Engineer: The target is an SH3 domain-containing protein from Eubacteriales, possibly just one domain of it: MTTVLVDNTPLRSSKTDNSTDLGPCKAGDLVYIYNDNSDEIWANVYAARLGKYGYIRLVNLDLDNMEPASIDY

The starting nanobody, numbered sequentially along its chain: QVQLVESGGGLVQAGGSLRLSCAASGFTEDNYYFHWYRQAPGKEREWVAAISNDGSTTHYADSVKGRFTISRDNAKNTVYLQMNSLKPEDTAVYYCNVFIPLPGRNFDNYWGQGTQVTVSS

In silico complex, binder last:
């Protein structure tokens, strides 16, 4: 789990900037990152405040302060 | 049926301390996370802290790091938020939340009723 760095960060419905924004997220929003279907550009996340799954660009996440979380099935 | 009941809110002077409690019942999953959130008047709800069911994983918002501590008592199925060095900007309704990840990118998500914390200058 970690947090979103930047206000108005899109929570995308697919791994593209052209997909629907299901958010946006706020700076400081808590997210849980799934290992499944994440890659070097896009994180597959649960956005806790919004109560939604989606994709966030890794550059918009605080990876230096990421804590482990077991949300993979 | 899942129930979350917060308690321990109140009025406190700046620099003071409070301890919030969240009594949880009614779920049998072994993989879940408790959160504390807060909402000040005229603002959106914001995340404060998270803890896993076994207490081994915790995380804090930058605004509360070093001042707030999330913990749990496994025997009582109760989550705590120890709030030290309180500031007027900590004034909010504090909500307990549980997130239960389920298979297939599914989940359960439950909220308590909230408890008021007011910090006077």
């Amino acid at each position: 789990m970690t947090t979103v760095l930047v206000d108005n960060t899109p929570l995308r419905s697919s791994k593209t900037d052209n997909s629907t924004d299901l958010g946006p997220c706020k700076a400081g929003d808590l997210v849980y990152i799934y290992n499944d279907n994440s890659d070097e550009i896009w994180a597959n996340v649960y956005a806790a405040r919004l109560g939604k799954y989606g994709y966030i660009r890794l550059v918009n996440l605080d990876l230096d302060n990421m804590e482990p979380a077991s949300i993979d099935y | 049926q899942v129930q979350l009941v917060e308690s321990g809110g109140g009025l406190v002077q700046a620099g003071g301390s409070l301890r919030l409690s969240c009594a949880a019942s009614g779920f049998t999953e072994d993989n879940y996370y408790f959160h504390w959130y807060r909402q000040a008047p005229g603002k959106e709800r914001e995340w404060v802290a998270a803890i896993s069911n076994d207490g081994s994983t915790t995380h804090y918002a930058d605004s509360v790091k070093g001042r707030f501590t999330i913990s749990r008592d496994n025997a009582k199925n109760t989550v705590y938020l120890q709030m030290n060095s309180l500031k007027p900007e900590d004034t909010a309704v504090y909500y307990c939340n549980v997130f239960i990840p389920l298979p297939g990118r599914n989940f359960d998500n439950y909220w308590g009723q909230g408890t008021q914390v007011t910090v006077s200058s």

Analyst: All structures and binding outcomes here are computed by a model, not measured.

Engineer: Is it true that arginine in place of the binder's Asn106, with histidine in place of Asn109, leaves binding unaffected?

Analyst: No, predicted binding drops. Both sit in CDR3, where the backbone of Asn106 hydrogen-bonds to the target's Tyr53, and Asn109 to its Tyr46. The variant has no reliable pose, so the cause is unclear. The starting sequence remains the working design.

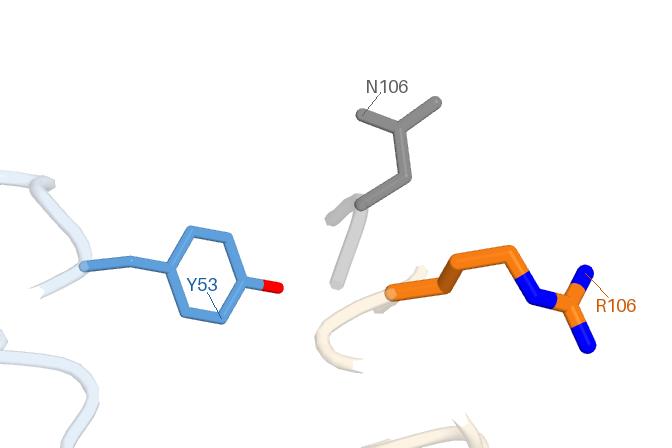
Arginine in place of Asn106 near Tyr53, with the old side chain gray, the new one orange and target residues blue. Each close-up shows one of several predicted models, with close polar atoms joined by dashes; some don't hold up in repeat predictions, and the text doesn't count them.

Engineer: What happens to affinity with lysine in place of Tyr33 and arginine in place of Ala50?

Analyst: Predicted affinity falls sharply. Tyr33, in CDR1, rests against the target's Tyr32 and Ala69 and hydrogen-bonds to its Ser70 backbone. Ala50, in CDR2, meets the target's Met1. Long, charged side chains may suit these largely nonpolar contacts poorly, though the model cannot place the variant with confidence.

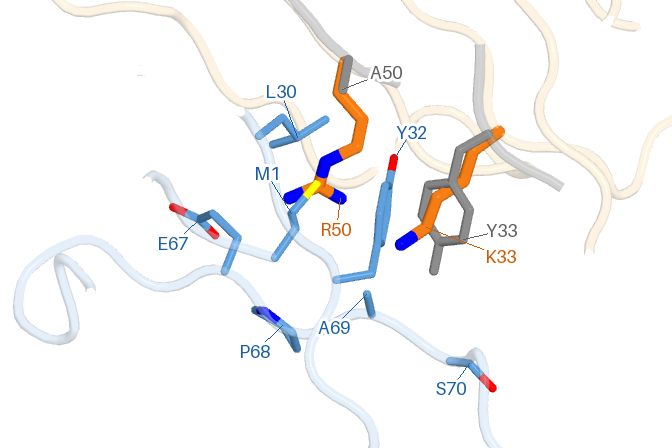
Lysine in place of Tyr33 and arginine in place of Ala50, overlaid on the earlier pose near the target's Met1, Tyr32 and Ser70.

Engineer: Is isoleucine in place of Phe99, with glycine in place of Arg105, a gain, a loss or neutral?

Analyst: A predicted loss, with no dependable pose. In CDR3, Phe99 lies against the target's Tyr32 and Tyr46, while Arg105 hydrogen-bonds to its Asn44 and leans on Tyr53. Losing either the ring or the whole arginine side chain could cost contact.

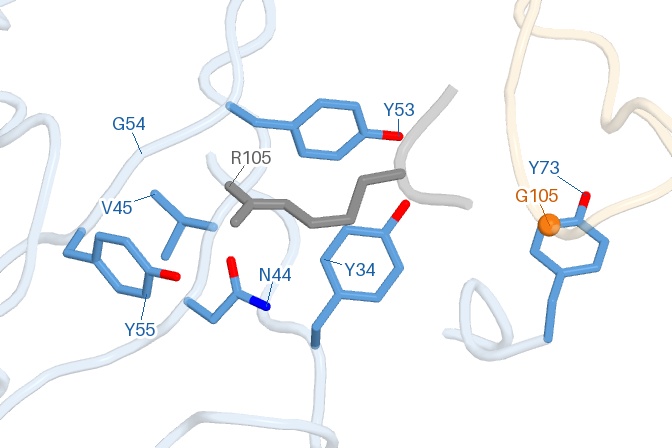
Glycine in place of Arg105, overlaid on the earlier pose near the target's Asn44 and Tyr53.

Engineer: If I skip aspartate in place of Asn31 with leucine in place of Asn106, do I miss a better binder?

Analyst: No, predicted binding declines steeply. Asn31, in CDR1, hydrogen-bonds to the target's Ser70 backbone, and aspartate lacks its amide donor. Asn106 reaches the target's Tyr53 through backbone, which leucine also has. That casts suspicion on the aspartate, but no trustworthy pose confirms it.

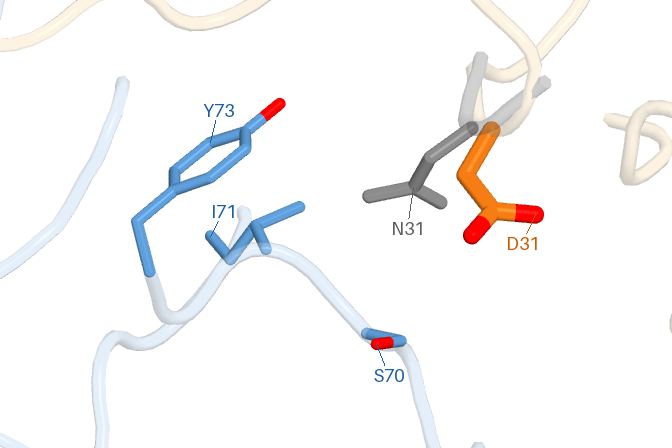
Aspartate in place of Asn31, overlaid on the earlier pose near the target's Ser70, Ile71 and Tyr73.

Engineer: Would proline in place of Tyr33 and lysine in place of Thr57 leave binding unchanged?

Analyst: No, it is predicted to drop a long way. Proline removes the ring that meets the target's Tyr32 and Ala69 and constrains CDR1. Lysine puts a charge where Thr57, in CDR2, touches the target's Met1. The pose is uncertain, and either could be responsible.

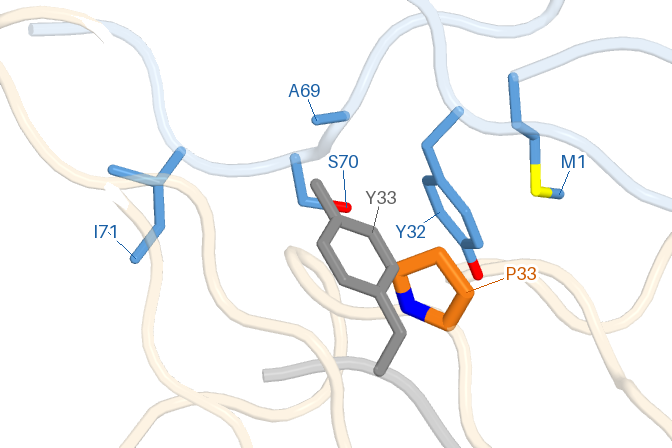
Proline in place of Tyr33, with the target's Tyr32, Ala69 and Ser70.

Engineer: How does affinity respond to histidine in place of Thr58 and lysine in place of His59?

Analyst: Predicted affinity rises greatly, and this becomes the working design. In CDR2, His59 lay against the target's Met1, Asn65 and Glu67. Lys59 lies along Met1, Thr2 and Glu67 and hydrogen-bonds to the Asn65 backbone. A flexible chain with a positive tip plausibly suits this stretch beside a glutamate. Position 58 only grazes Met1 and Glu67 before and after, so lysine is the likelier contributor, though this step doesn't isolate it. The gain comes despite the binder's His35 losing contact with Leu30, and its Pro101 losing its packing against Tyr73.

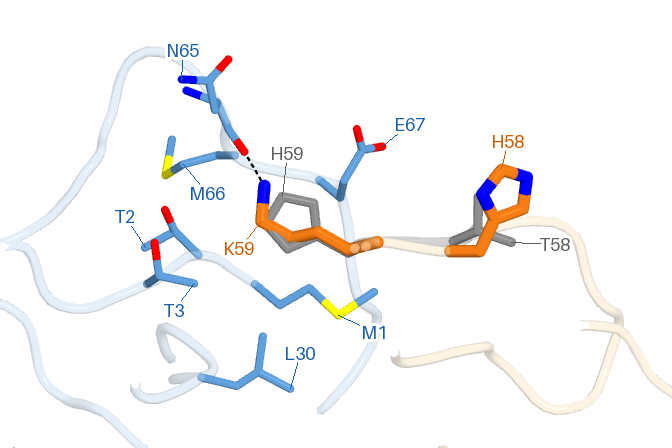
Lysine in place of His59 and histidine in place of Thr58, with the target's Met1, Thr2, Asn65 and Glu67.

Engineer: How would you label asparagine in place of Ala50 with isoleucine in place of Leu102?

Analyst: A predicted loss. Asn50 keeps the target's Met1, reaches Leu30 and hydrogen-bonds to Tyr32, and the binder's framework Tyr37 gains a bond to the Ala48 backbone. However, the binder's Thr57 leaves Met1, and CDR3 position 102 loses its faint touch on Tyr73. The contacts don't readily explain the result, and extra hydrogen bonds are no guarantee of improvement.

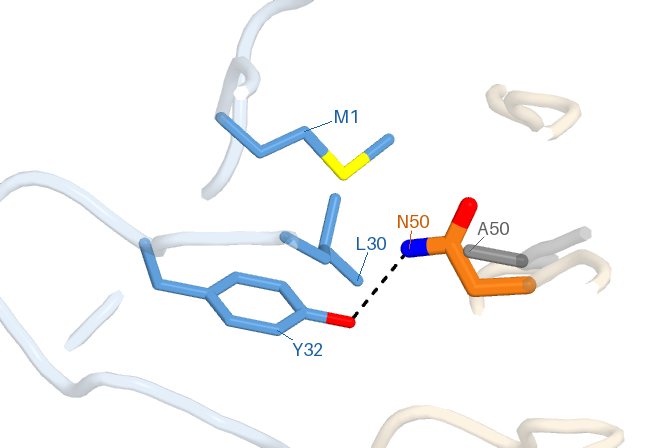
Asparagine in place of Ala50, with the target's Met1, Leu30 and Tyr32.

Engineer: I'm tempted to drop tyrosine in place of His58 with methionine in place of Arg105. Would I miss a better binder?

Analyst: Yes, it is predicted to bind better, and both substitutions join the working design. By this step, Arg105 lies against the target's Tyr34 and Asp36, with a salt bridge and a backbone hydrogen bond to Asp36. Met105 gives those up and settles against Tyr34 and Tyr53, where a flexible nonpolar chain may suit the rings. The binder's Tyr37 also gains packing with Ala48. Position 58 still only brushes the target, but its share can't be separated.

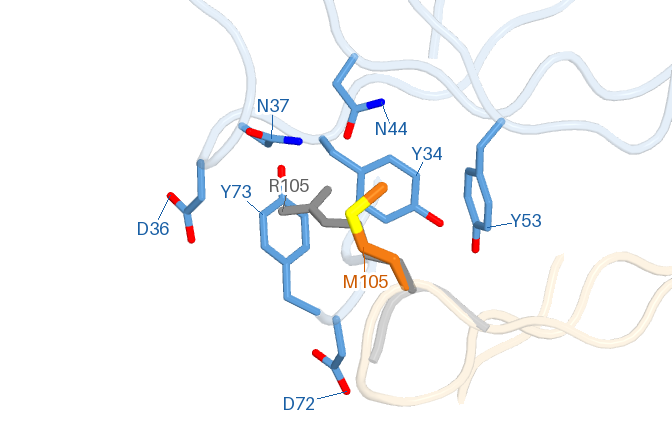
Methionine in place of Arg105, with the target's Tyr34, Asp36 and Tyr53.

Engineer: Is binding indifferent to arginine in place of Asn106 with isoleucine in place of Phe107?

Analyst: No, predicted binding drops. Position 106 now makes no lasting contact as either residue. Phe107, in CDR3, covers the target's Tyr46, Gly51 and Tyr53, whereas isoleucine keeps the tyrosines but trades Gly51 for Lys52. A flat ring may fit better over a glycine than a branched chain does.

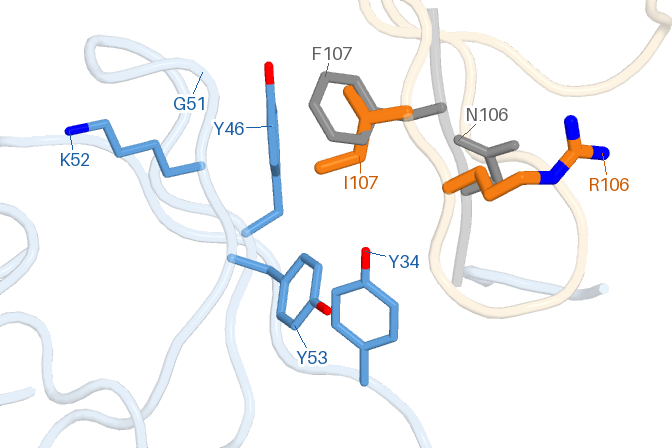
Isoleucine in place of Phe107 and arginine in place of Asn106, with the target's Tyr46, Gly51, Lys52 and Tyr53.

Engineer: What happens with histidine in place of Lys59 and proline in place of Phe99?

Analyst: Predicted affinity falls heavily, and no convincing pose emerges. The pair removes both the lysine that bonds to the target's Asn65 backbone and the ring against its Tyr32 and Tyr46. Proline may also distort CDR3.

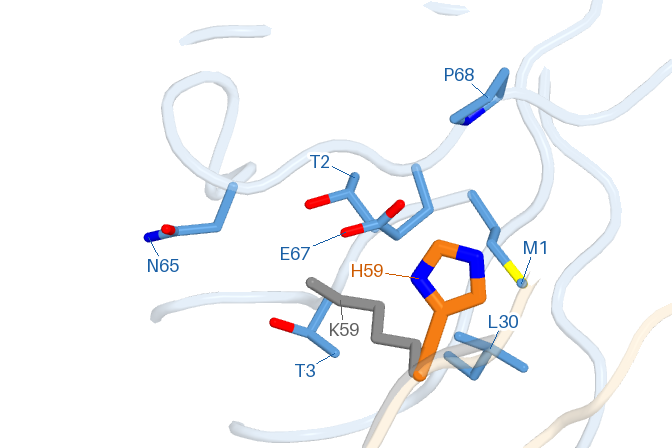
Histidine in place of Lys59, overlaid on the earlier pose near the target's Met1, Asn65 and Glu67.

Engineer: Gain, loss or neutral for tyrosine in place of Phe99 with lysine in place of Asn109?

Analyst: A large predicted loss, and the binder docks differently. Tyr99 leaves the target's Tyr32 and Tyr46 for Leu63 and Asp64, hydrogen-bonding to the latter. Asn109 only skimmed Tyr46 and Gly51, while Lys109 bonds to the backbone of Asp64 and Met66. The original site may not accommodate the added hydroxyl or the added charge.

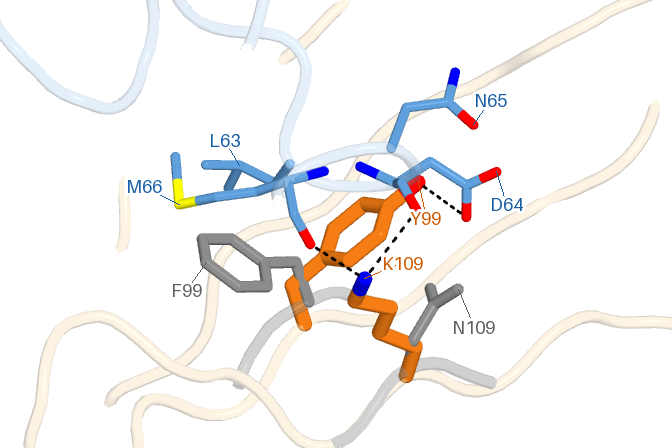
Tyrosine in place of Phe99 and lysine in place of Asn109 near the target's Leu63, Asp64 and Met66, with the old binder overlaid on the new pose.

Engineer: Would leaving out histidine in place of Lys59 with proline in place of Asn109 cost me a better binder?

Analyst: No, predicted binding is far weaker, in an altered pose. His59 meets only the target's Leu30, giving up the lysine's contacts, and Pro109 just brushes Tyr53. This fits a preference for lysine at 59, although proline's backbone constraint could also be to blame.

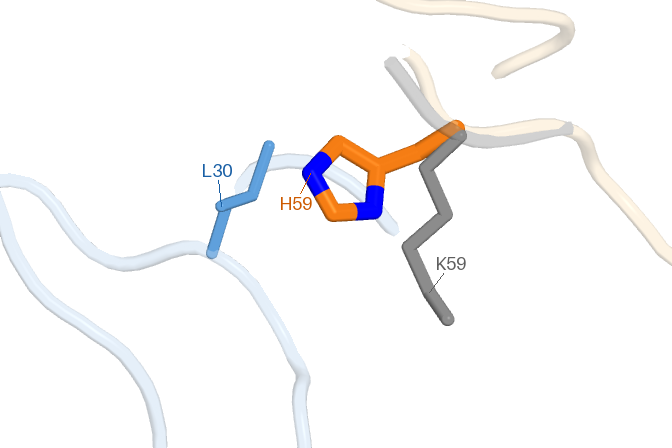
Histidine in place of Lys59 near the target's Leu30, with the old binder overlaid on the new pose.

Engineer: Is it true that glutamate in place of Tyr58 and serine in place of Gly104 make no difference?

Analyst: No, predicted binding drops sharply, although both positions are peripheral. Glu58 grazes only the target's Glu67, and Ser104, in CDR3, loses glycine's slight touch on Tyr73. The binder's Ala50 leaves Met1, and its Thr57 gains Glu67. Repulsion between the glutamates or lost loop flexibility might explain it, but the contacts alone don't.

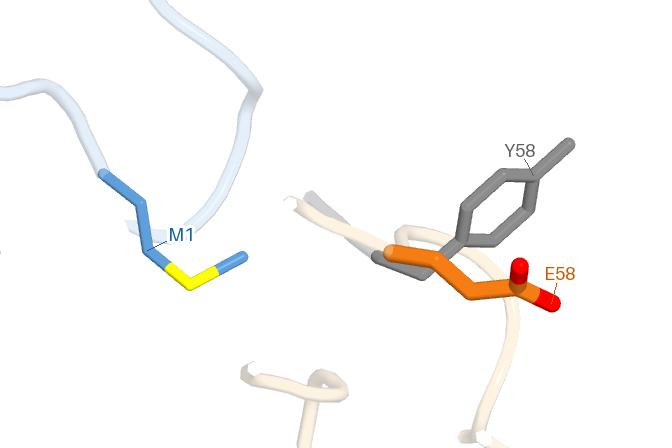
Glutamate in place of Tyr58, with the target's Met1.

Engineer: Where does affinity go with leucine in place of Thr57 and methionine in place of Phe99?

Analyst: Far down, in the prediction. Thr57 touches the target's Met1 and hydrogen-bonds to its Pro68 backbone. Leucine has no hydroxyl and simply rests on Pro68 and Ala69. Met99 still reaches Tyr32 and Tyr46, but the binder's Tyr37 loses its packing with Ala48 and its Lys59 loses Glu67, suggesting a looser fit overall.

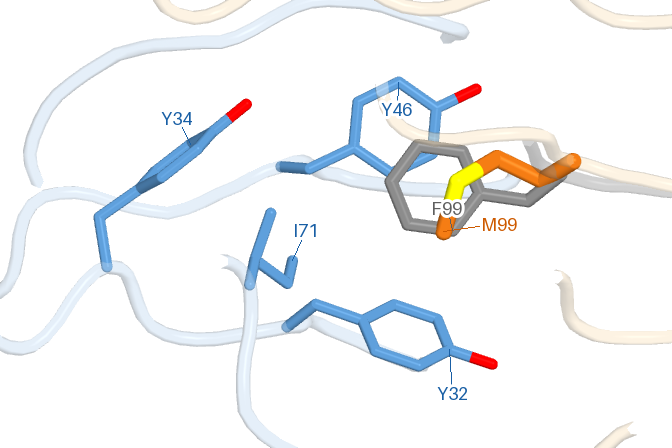
Methionine in place of Phe99, with the target's Tyr32 and Tyr46.

Engineer: What label fits threonine in place of Tyr58 with leucine in place of Phe99?

Analyst: A large predicted loss, without a credible pose. Tyr58 hardly meets the target, so I suspect that leucine replaces Phe99's ring poorly against the target's Tyr32 and Tyr46. An indirect role for position 58 remains possible.

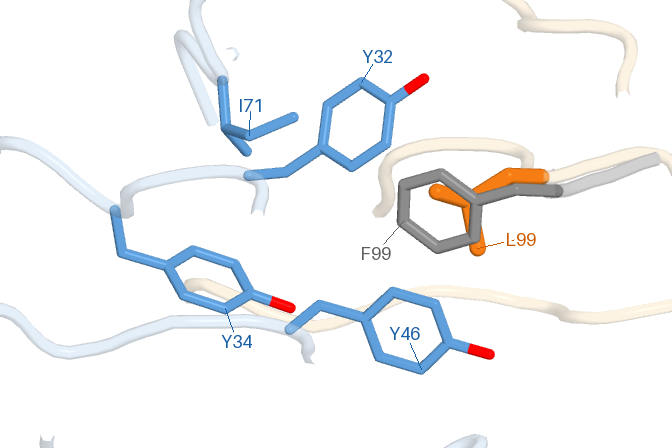
Leucine in place of Phe99, with the target's Tyr32 and Tyr46.

Engineer: Suppose I pass over tryptophan in place of Lys59 with isoleucine in place of Phe99. Do I miss a better binder?

Analyst: No, predicted binding declines greatly and the pose changes. Ile99 still touches the target's Tyr32 and Tyr46. Trp59 lies on Met1 and Leu30, without the Asn65 bond or the Glu67 contact. Its bulk apparently can't stand in for lysine's reach and charge, though isoleucine may contribute too.

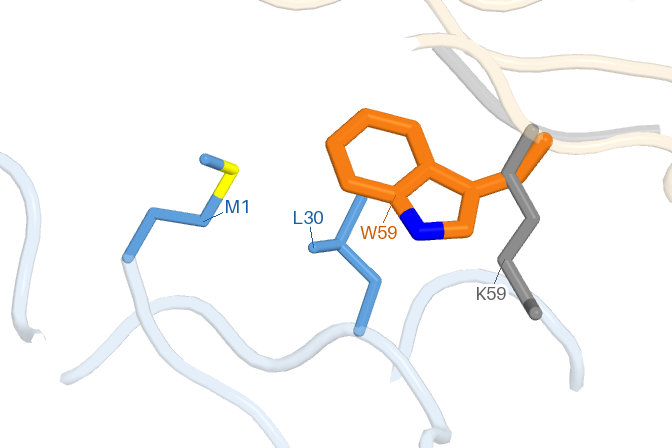
Tryptophan in place of Lys59 near the target's Met1 and Leu30, with the old binder overlaid on the new pose.

Engineer: Would binding hold with isoleucine in place of Phe99 and glutamine in place of Phe107?

Analyst: No, it is predicted to fall steeply. Ile99 keeps the target's Tyr46 but exchanges Tyr32 for Ala48. Gln107 keeps both its tyrosines and hydrogen-bonds to Tyr53, yet loses Gly51. The binder's Met105 also comes away from Tyr34 and Tyr53, so the two rings may help seat the whole loop.

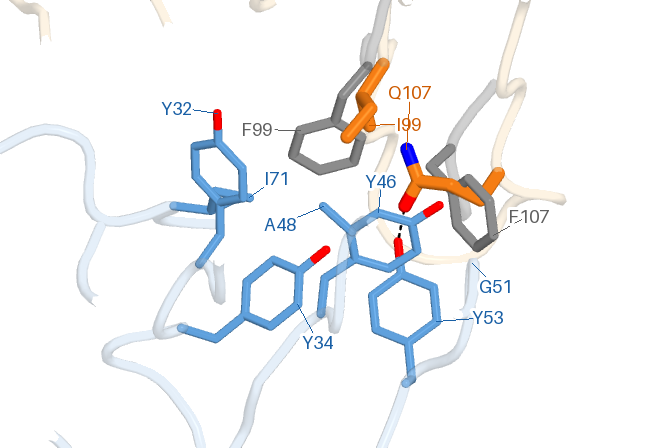
Isoleucine in place of Phe99 and glutamine in place of Phe107, with the target's Tyr32, Tyr46, Ala48 and Tyr53.

Engineer: What happens to affinity with tyrosine in place of His35 and arginine in place of Lys59?

Analyst: Predicted affinity falls sharply, with no reliable pose. His35, in CDR1, touches and hydrogen-bonds to the target's Tyr32, and tyrosine may be too large there. Arginine keeps lysine's charge but has a broader tip. Either could spoil the fit.

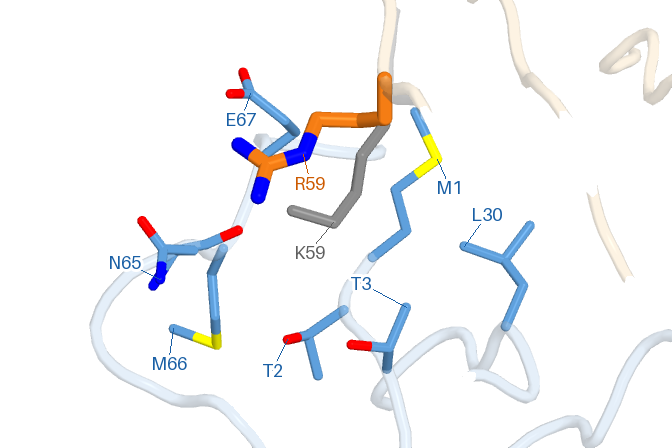
Arginine in place of Lys59, overlaid on the earlier pose near the target's Met1, Asn65 and Glu67.

Engineer: Which design comes out best?

Analyst: The working design with Tyr58, Lys59 and Met105, which has a confidently modelled interface and far better predicted binding than the start: QVQLVESGGGLVQAGGSLRLSCAASGFTEDNYYFHWYRQAPGKEREWVAAISNDGSTYKYADSVKGRFTISRDNAKNTVYLQMNSLKPEDTAVYYCNVFIPLPGMNFDNYWGQGTQVTVSS

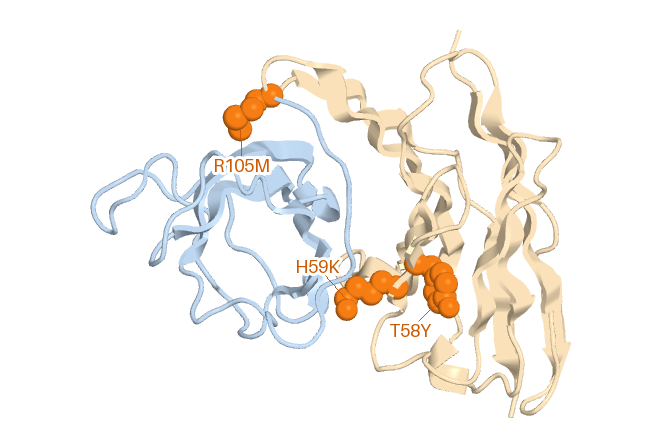
The final complex, with the target pale blue, the binder pale orange and side chains that differ from the start as orange spheres.

Engineer: What does this target want from a binder?

Analyst: The predictions favor aromatic and nonpolar side chains against its tyrosines. In CDR3, that means Phe99 on the target's Tyr32 and Tyr46, Phe107 across Tyr46, Gly51 and Tyr53, Met105 on Tyr34 and Tyr53, and Pro101 on Ile71. In CDR1, Tyr33 and His35 meet the target's Tyr32, while Asn31 and Tyr33 bond to its Ser70 backbone.

Around the target's Met1, they favor a small Ala50, a hydrogen-bonding Thr57 and a slender, positive Lys59 reaching Asn65 and Glu67. The binder's framework, never varied here, adds Trp47 on Thr3 and Leu30, with Tyr37 and Glu44 at Arg49.

They disfavor replacing either phenylalanine, Tyr33 or Lys59, introducing prolines at the positions tried, and placing an acid near the target's Glu67. Every step pairs two substitutions, so these preferences for individual positions remain inferences.